A tryptophan, carried on a helix, is the most distinctive residue of this site on DNA damage-inducible protein I. The site also takes in a loop bearing a lysine, and a stretch running from a phenylalanine through small and polar residues.

The target sequence is: MRIEVSIAKTTALPSGALEALNNELSRRIDQQFPAKPSQVTVRFATANNLSVIGGLKEDKDRISEILQETWESADDWFIHDVP

The starting binder, an antibody Fv, is: VH: EVQLVESGGGLVQPGGSLRLSCAASGFTFKYFFMNWVRQAPGKGLEWVGEIENELFSYTTHYAESVKGRFTISRDDSKNSLYLQMNSLKTEDTAVYYCARTGKEFDPKKGKFVYNEPWGQGTTVTVSS VL: DIVMTQTPLSLSVTPGQPASISCKSSQSLVYSDGITLLNWVLQKPGQSPQRLIYEVSNRVSGVPDRFSGSGSGTDFTLKISRVEAEDVGVYYCMQNLDGYTFGQGTKLEIK

This is the structural model for those sequences.
């Protein structure tokens, strides 16, 4: 299963936020889909997007929920330098 | 809270130069892309250009109508955005706004939302 | 150069009646499957412009649900189901696929 997350370049984010998101999202997806090999890529692009290749519609819906939950809990997994 | 204040507008002859400034406060300026937009008297909005943040190497983009004549810069240590305007034409007469664009994280909603404040504008008049 | 063309350029509407604004782009605004980079912006009298709708049909937080966007490719529509006095101003469609380009604007007035 290949998961591609695009974050709009205009999104105001601290340094290292995408790498941290990629790592945490990979961890949560592996935990919830242990029987399905997965590869997660998080990158900047012109617009926000979630693409799931090699899964069911239900898998994409669940991965979308995981992404939202990950952002809502950013204080738990992301530490950035004080500006 | 969030404020953008433009300055440096005035009357200038065709072929002249002018430098506009935008002072930002109430947010972490260095994380945001910043834009200049103008509005000629009695006309609609026209995007002038954009400057990206340090992560994207401060890359600039310009409308074709100003490319080669205008230069956008920023100083993140001073929370300031600049527009250098050279070879001014009467068609450049407008109110110039600086604008913050894009989404920011809203911790109460747990998601990214648009919050795109604009300044009050500064007037540039290019006339003989 | 992506050119944005709005019609009409002026609307005069009785309060409580619907309004509709058309926008056409000189080329497709499709960025990827399911993502089309067309926005609607409102400049109320004496105020800064504010984004109302992004990606054709998504309302920005705080925008009333009487505003709706639709369309695809090069043809787009903004609808206001019941115009209120606070809706007066100039409406712009705006593309952000390649730089930014605004339409000419549509002035909405109450009659």
């Amino acid at each position: 299963m290949r998961i591609e997350v695009s974050i709009a370049k205009t999104t105001a984010l601290p340094s290292g936020a995408l790498e941290a998101l990629n790592n945490e999202l990979s961890r949560r997806i592996d935990q919830q889909f242990p029987a399905k090999p997965s590869q997660v890529t998080v990158r900047f692009a012109t617009a926000n997007n979630l693409s799931v290749i090699g899964g069911l519609k239900e898998d994409k819906d669940r991965i979308s929920e995981i992404l939202q939950e990950t952002w809502e809990s950013a204080d738990d997994w992301f530490i950035h330098d004080v500006p | 809270e969030v404020q953008l204040v433009e300055s440096g507008g005035g009357l200038v002859q065709p072929g002249g130069s002018l430098r506009l400034s935008c002072a930002a406060s109430g947010f972490t300026f260095k994380y945001f892309f910043m834009n200049w937009v103008r509005q000629a008297p009695g006309k609609g909005l026209e995007w002038v250009g954009e400057i990206e943040n340090e992560l994207f190497s401060y890359t600039t983009h310009y409308a074709e109508s100003v490319k080669g004549r205008f230069t956008i810069s920023r100083d993140d240590s001073k929370n300031s955005l600049y527009l250098q305007m050279n070879s001014l034409k009467t068609e450049d007469t407008a109110v110039y706004y600086c604008a913050r664009t894009g989404k920011e994280f809203d911790p109460k909603k747990g998601k990214f939302v648009y919050n795109e404040p604009w300044g009050q504008g500064t007037t540039v008049t290019v006339s003989s | 150069d992506i050119v944005m063309t709005q019609t009409p350029l002026s609307l005069s509407v009785t309060p409580g009646q619907p309004a509709s604004i058309s926008c056409k782009s000189s080329q497709s605004l499709v960025y990827s499957d399911g993502i089309t980079l067309l926005n609607w912006v409102l400049q109320k009298p004496g105020q800064s412009p504010q984004r109302l709708i992004y990606e054709v049909s998504n309302r920005v937080s705080g925008v009333p649900d009487r505003f709706s966007g639709s369309g695809s490719g090069t043809d787009f529509t903004l609808k206001i189901s019941r115009v209120e006095a606070e809706d007066v101003g100039v409406y712009y469609c705006m593309q952000n696929l390649d730089g930014y380009t605004f339409g000419q604007g549509t002035k909405l007035e109450i009659k």

All structures and binding effects here, however reasonable they look, are computed rather than measured. Numbering is sequential along each chain. Each trial is compared with the parent, the best design so far.

At the start, heavy-chain E52 forms a salt bridge with target K9, which heavy-chain F33 and F56 also touch. Heavy-chain L55 and F56 rest against target F44, heavy-chain F105 and F112 against target W71, and heavy-chain Y31, F32 and K103 meet target A12. Light-chain Y31, I35 and L37 together cover target T46, A47 and N49.

Trial 1 changes L to A at heavy-chain position 55, and the computed result is much weaker binding. The leucine, in CDR-H2, lies against target F44, while the alanine variant has no reliable pose. A single methyl group is probably too short to reach that ring.

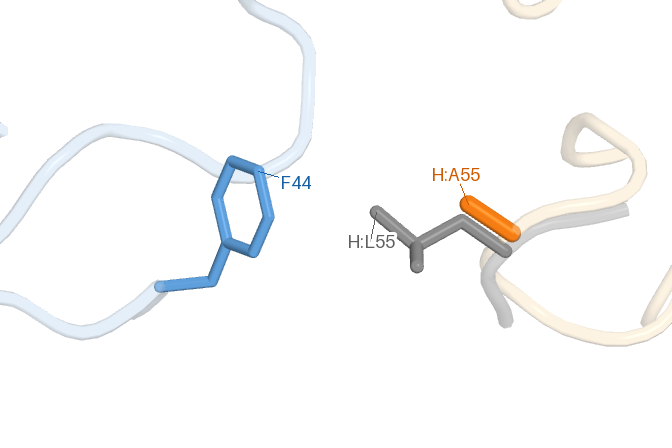
Heavy-chain L to A at position 55 beside target F44, with the old side chain gray, the new one orange and the target blue. In every panel, a dashed line is a polar contact in that particular model; the text counts only contacts that most of the models share.

In trial 2, with the parent as the baseline, Y to I at light-chain position 31 keeps predicted affinity about level. The CDR-L1 tyrosine touches target T46 and A47 and hydrogen bonds to the T46 backbone. Isoleucine retains only the packing against T46, which suggests that the hydrogen bond is dispensable here. The parent keeps tyrosine.

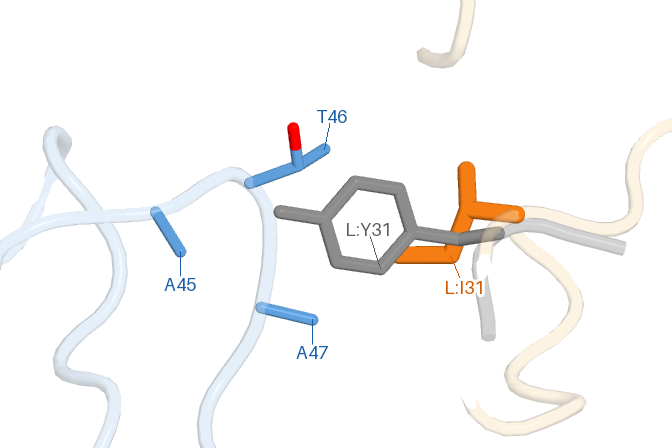
Light-chain Y to I at position 31, with target A45, T46 and A47.

In trial 3, E to Y at heavy-chain position 52 leaves the Fv a far weaker predicted binder. The CDR-H2 glutamate pairs with the positive charge of target K9, which a bulky, neutral tyrosine cannot do. Losing that salt bridge is the likely cause, though the variant cannot be placed with confidence.

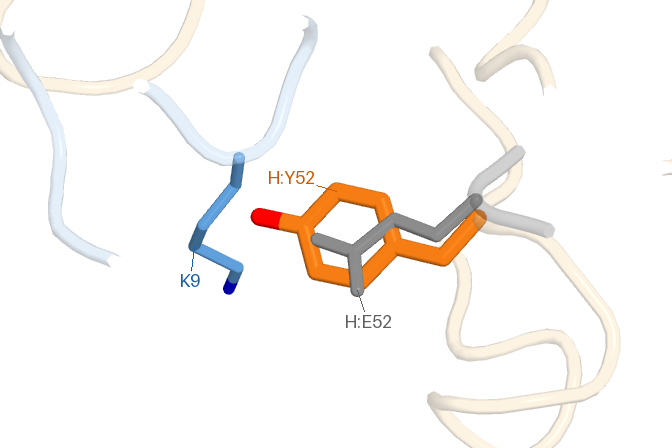
Heavy-chain E to Y at position 52, laid onto the parent's pose, with target K9.

If K to Q at heavy-chain position 103 is made, as in trial 4, predicted binding is better. Both residues hold this part of CDR-H3 to target A12 through a hydrogen bond between backbones. Glutamine, whose amide can both donate and accept, adds a hydrogen bond to target N48, a plausible source of the gain. Meanwhile light-chain Y31 trades its bond to the target T46 backbone for one to the side chain, and leaves target A47. This variant becomes the parent.

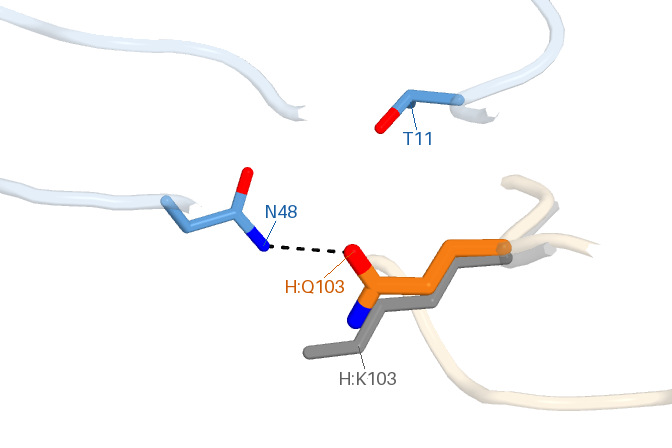
Heavy-chain K to Q at position 103, with target T11 and N48.

Trial 5 combines heavy-chain Y to P at position 31, F to S at 32 and F to H at 112 with light-chain Y to N at 31. If you make these changes, predicted binding stays roughly put. Proline keeps target A12 but gives up L13, P14 and a hydrogen bond to D81. Serine loses target A12, and histidine holds target T11 and W71 without L13. Asparagine still hydrogen bonds to target T46, and light-chain D33 gains a hydrogen bond to target S6 and contact with N49. The gains may offset the losses, or the lost contacts may matter little. The parent stands.

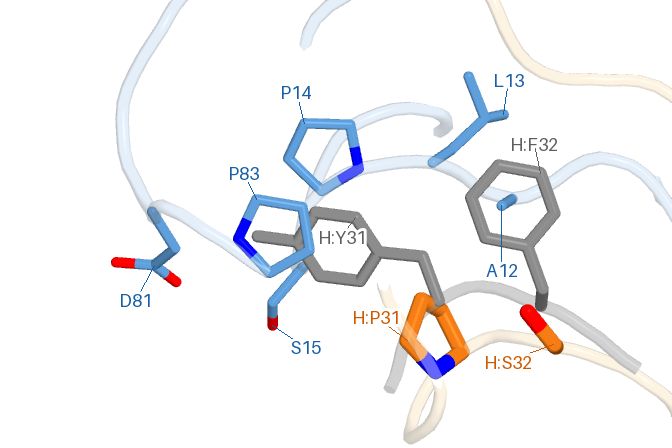
Heavy-chain Y to P at position 31 and F to S at 32, with target A12, L13, P14 and D81.

Trial 6 takes heavy-chain T to H at position 28 and F to H at 33, with light-chain I to V at 35 and L to K at 37. Computed for this set: much weaker binding. In the parent these residues touch, respectively, target P83, K9 and T10, A47, and T46. The variant has no dependable pose. Putting polar or charged groups in place of phenylalanine and leucine may spoil the packing, but this trial cannot apportion the blame.

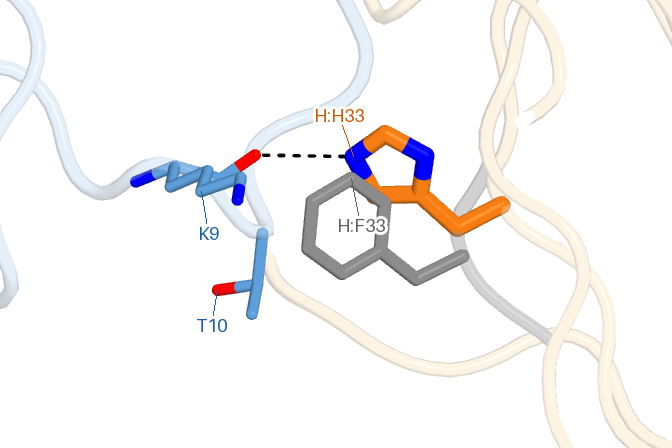
Heavy-chain F to H at position 33, with target K9 and T10.

In trial 7, relative to the parent, L to E at heavy-chain position 55 raises predicted affinity. Glutamate still lies against target F44, presumably because its methylene groups supply the reach that alanine lacks. Light-chain Y31 also regains its hydrogen bond to the target T46 backbone. The contacts do not clearly explain why glutamate beats leucine. The change is carried forward.

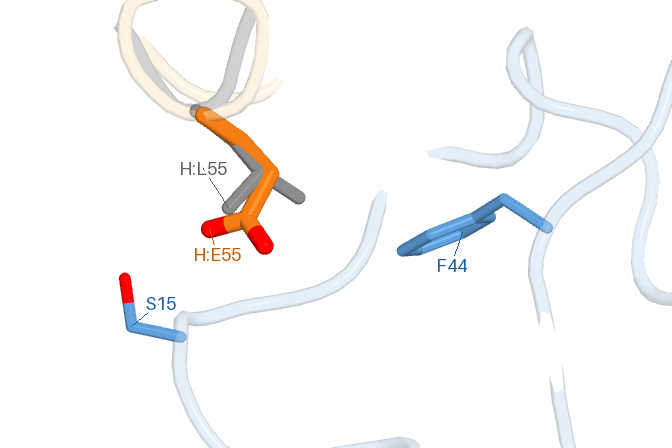
Heavy-chain L to E at position 55, with target S15 and F44.

In trial 8, heavy-chain F to H at position 33, together with light-chain Y to R at 31, D to S at 33 and I to P at 35, leaves a much weaker binder in the prediction. The parent's phenylalanine covers target K9 and T10, and its CDR-L1 residues lie along target T46, A47 and N49. No trustworthy pose emerges for the variant, perhaps because separate patches are disturbed at once.

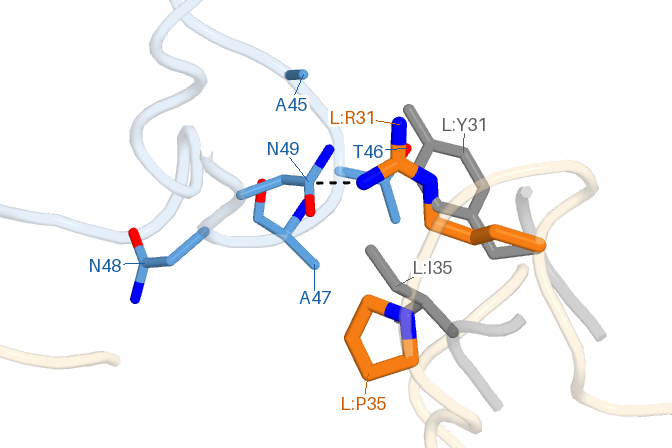
Light-chain Y to R at position 31 and I to P at 35, with target A45 through N49.

Trial 9 stays within the heavy chain: Y to D at position 31, E to Y at 55, T to F at 101 and F to L at 112. If these are made, binding is expected to be better. Aspartate only grazes target A12, L13 and P14, where tyrosine packs in the parent. The new tyrosine keeps target F44, and position 101 remains at the edge of target T10. Leucine holds target T11 and W71 but releases L13.

Elsewhere, heavy-chain F105 gains target A74, while heavy-chain G110 loses a backbone hydrogen bond to target Q68 and light-chain I35 loses target N49. A better fit against the helix is possible, but the contacts give no clear explanation and no single change earns the credit. The whole set passes into the parent.

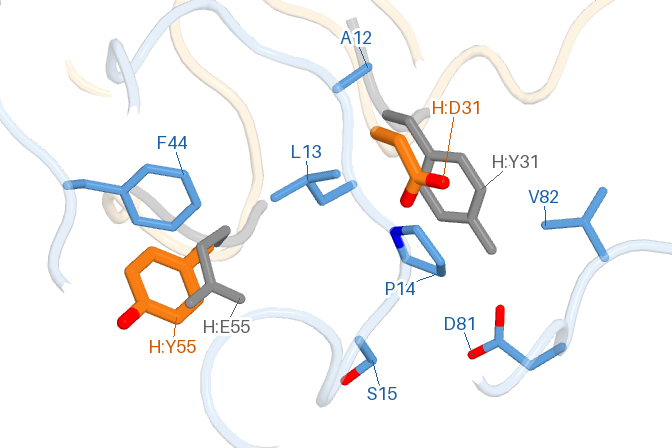
Heavy-chain Y to D at position 31 and E to Y at 55, with target A12, L13, P14 and F44.

Trial 10 changes Y to E at heavy-chain position 55, and computed binding is essentially unaltered. Tyrosine rests on target F44, whereas glutamate now only brushes it. The gain in trial 9 therefore probably owes more to its other changes. Tyrosine stays.

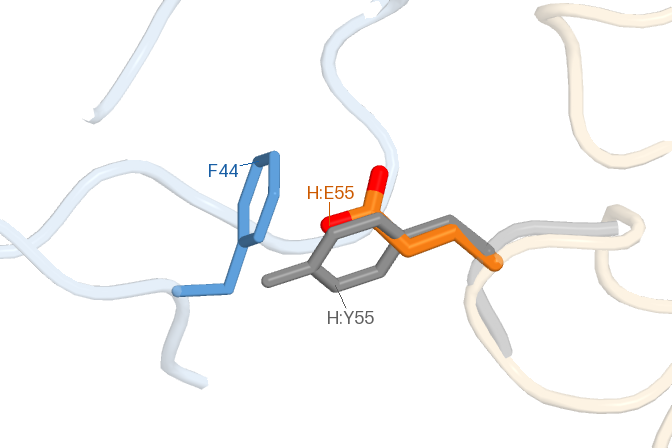
Heavy-chain Y to E at position 55, with target F44.

Trial 11 joins heavy-chain N to S at position 53, Y to E at 55 and Q to E at 103 to light-chain L to F at 37. Against the parent, this sharply lowers predicted affinity. Position 53 has no lasting target contact either way, and position 55 loosens on target F44, as in trial 10. Heavy-chain E103 keeps the bonds to target A12 and N48. Phenylalanine presses on target T46 and A47, which leucine only skims, and light-chain Y31 loses its bond to the T46 backbone. Crowding there, or the added negative charge, could be responsible.

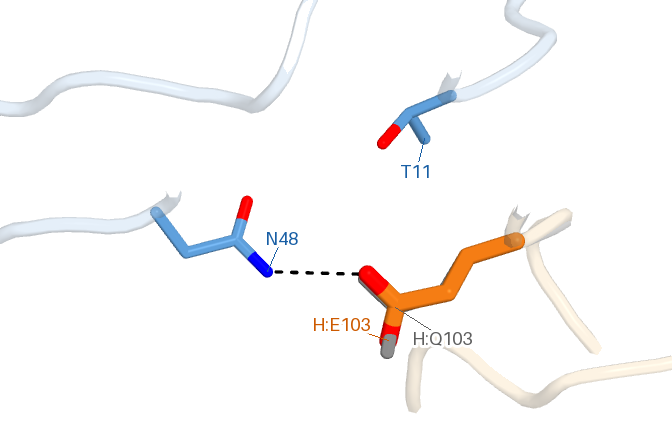
Heavy-chain Q to E at position 103, with target T11 and N48.

In trial 12, Y to L at light-chain position 100 leaves an about equally good binder, as modelled. This CDR-L3 tyrosine scarcely reaches target T10, and leucine makes no consistent contact, so there seems little to lose. The parent is unchanged.

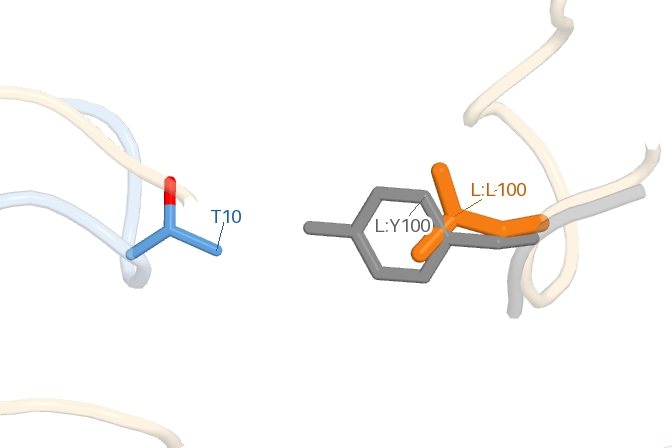
Light-chain Y to L at position 100, with target T10.

Trial 13 brings heavy-chain Y to L at position 55, Q to K at 103 and L to I at 112, plus light-chain Y to D at 31. If these are made, binding is expected to be far poorer. Leucine preserves contact with target F44, and isoleucine with target T11 and W71. Lysine, however, drops the bond to target N48, and aspartate loses target A47 and the bond to the T46 backbone. A new backbone bond between heavy-chain G110 and target E72 apparently fails to compensate. Trial 4 suggests that lysine accounts for part of the loss.

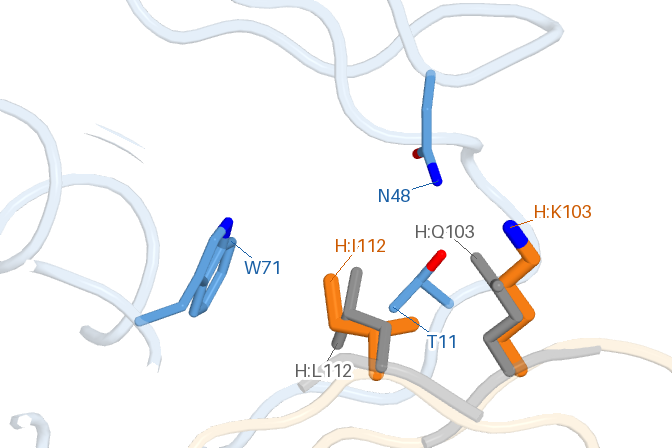
Heavy-chain Q to K at position 103 and L to I at 112, with target T11, N48 and W71.

If you make F to H at heavy-chain position 33 alone, as trial 14 does, predicted binding goes down. In CDR-H1, histidine keeps target T10 but exchanges packing on K9 for a hydrogen bond to its backbone, while light-chain I35 regains target N49. A nonpolar ring against the lysine's long hydrocarbon stem seems worth more than the new bond. This change may also contribute to the losses in trials 6 and 8.

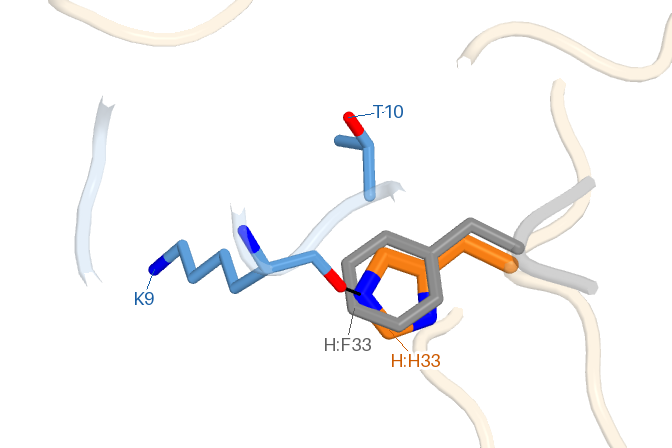
Heavy-chain F to H at position 33, with target K9 and T10.

Trial 15 takes heavy-chain T to N at position 28, G to P at 110 and L to T at 112, with light-chain Y to D at 31. The computed result is much weaker binding. Threonine loses leucine's hold on target T11 and W71, proline loses glycine's faint contact with the helix, and aspartate only skims target T46 and A47, without the hydrogen bond. Heavy-chain N28 gains target P83, heavy-chain D31 settles on target A12, and light-chain D33 forms a salt bridge with target R43. These additions seem unable to replace the lost packing.

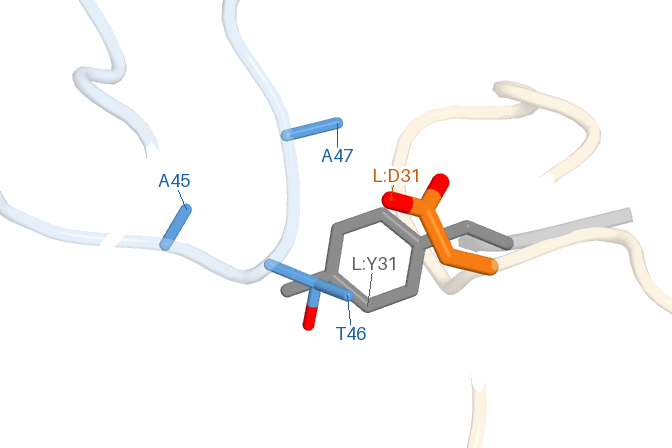
Light-chain Y to D at position 31, with target A45, T46 and A47.

In trial 16, with the parent as the baseline, G to P at heavy-chain position 110 lowers predicted affinity. Glycine just brushes target W71 and E72, whereas proline packs against E72, so the contacts do not explain the drop. Proline's ring restricts the backbone and may deny CDR-H3 a shape that glycine allows.

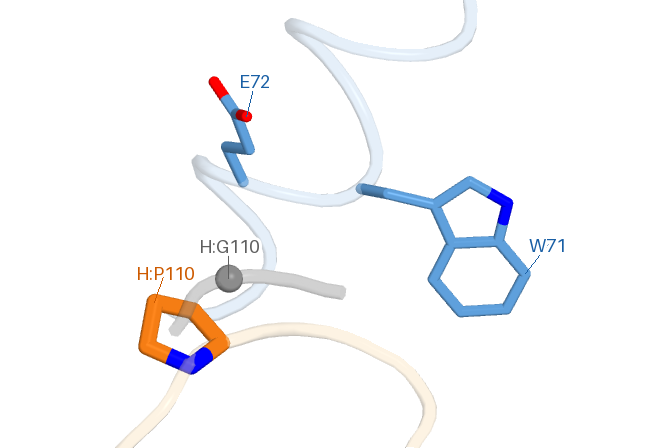
Heavy-chain G to P at position 110, with target W71 and E72.

The best design is that of trial 9, predicted to bind far better than the start. It carries heavy-chain D31, Y55, F101, Q103 and L112, with the light chain unchanged.

Its sequence is: VH: EVQLVESGGGLVQPGGSLRLSCAASGFTFKDFFMNWVRQAPGKGLEWVGEIENEYFSYTTHYAESVKGRFTISRDDSKNSLYLQMNSLKTEDTAVYYCARFGQEFDPKKGKLVYNEPWGQGTTVTVSS VL: DIVMTQTPLSLSVTPGQPASISCKSSQSLVYSDGITLLNWVLQKPGQSPQRLIYEVSNRVSGVPDRFSGSGSGTDFTLKISRVEAEDVGVYYCMQNLDGYTFGQGTKLEIK

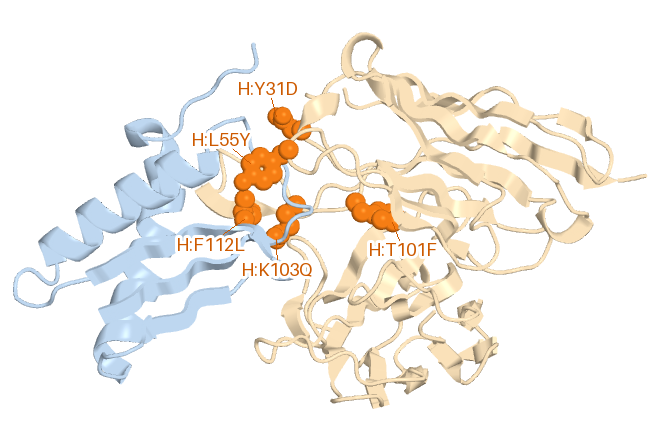
The final complex, with the target pale blue, the binder pale orange and the side chains that differ from the start as orange spheres.

Against this target, the predictions favor meeting K9 with an acid at heavy-chain 52 and phenylalanines at heavy-chain 33 and 56, although 56 is untested. Beside target F44, heavy-chain 55 seems to need reach, with tyrosine and glutamate serving about equally. At heavy-chain 103 they favor glutamine, which bonds to both target A12 and N48. Target W71 is covered by heavy-chain F105, also untested, and a sizeable side chain such as leucine at heavy-chain 112. Target T46 accepts tyrosine or isoleucine at light-chain 31.

The predictions argue against alanine at 55, tyrosine at 52, histidine at 33 and proline at 110 in the heavy chain. Charged residues at light-chain 31, replacements for light-chain L37 and threonine at heavy-chain 112 also deserve caution, though they are seen only alongside other changes.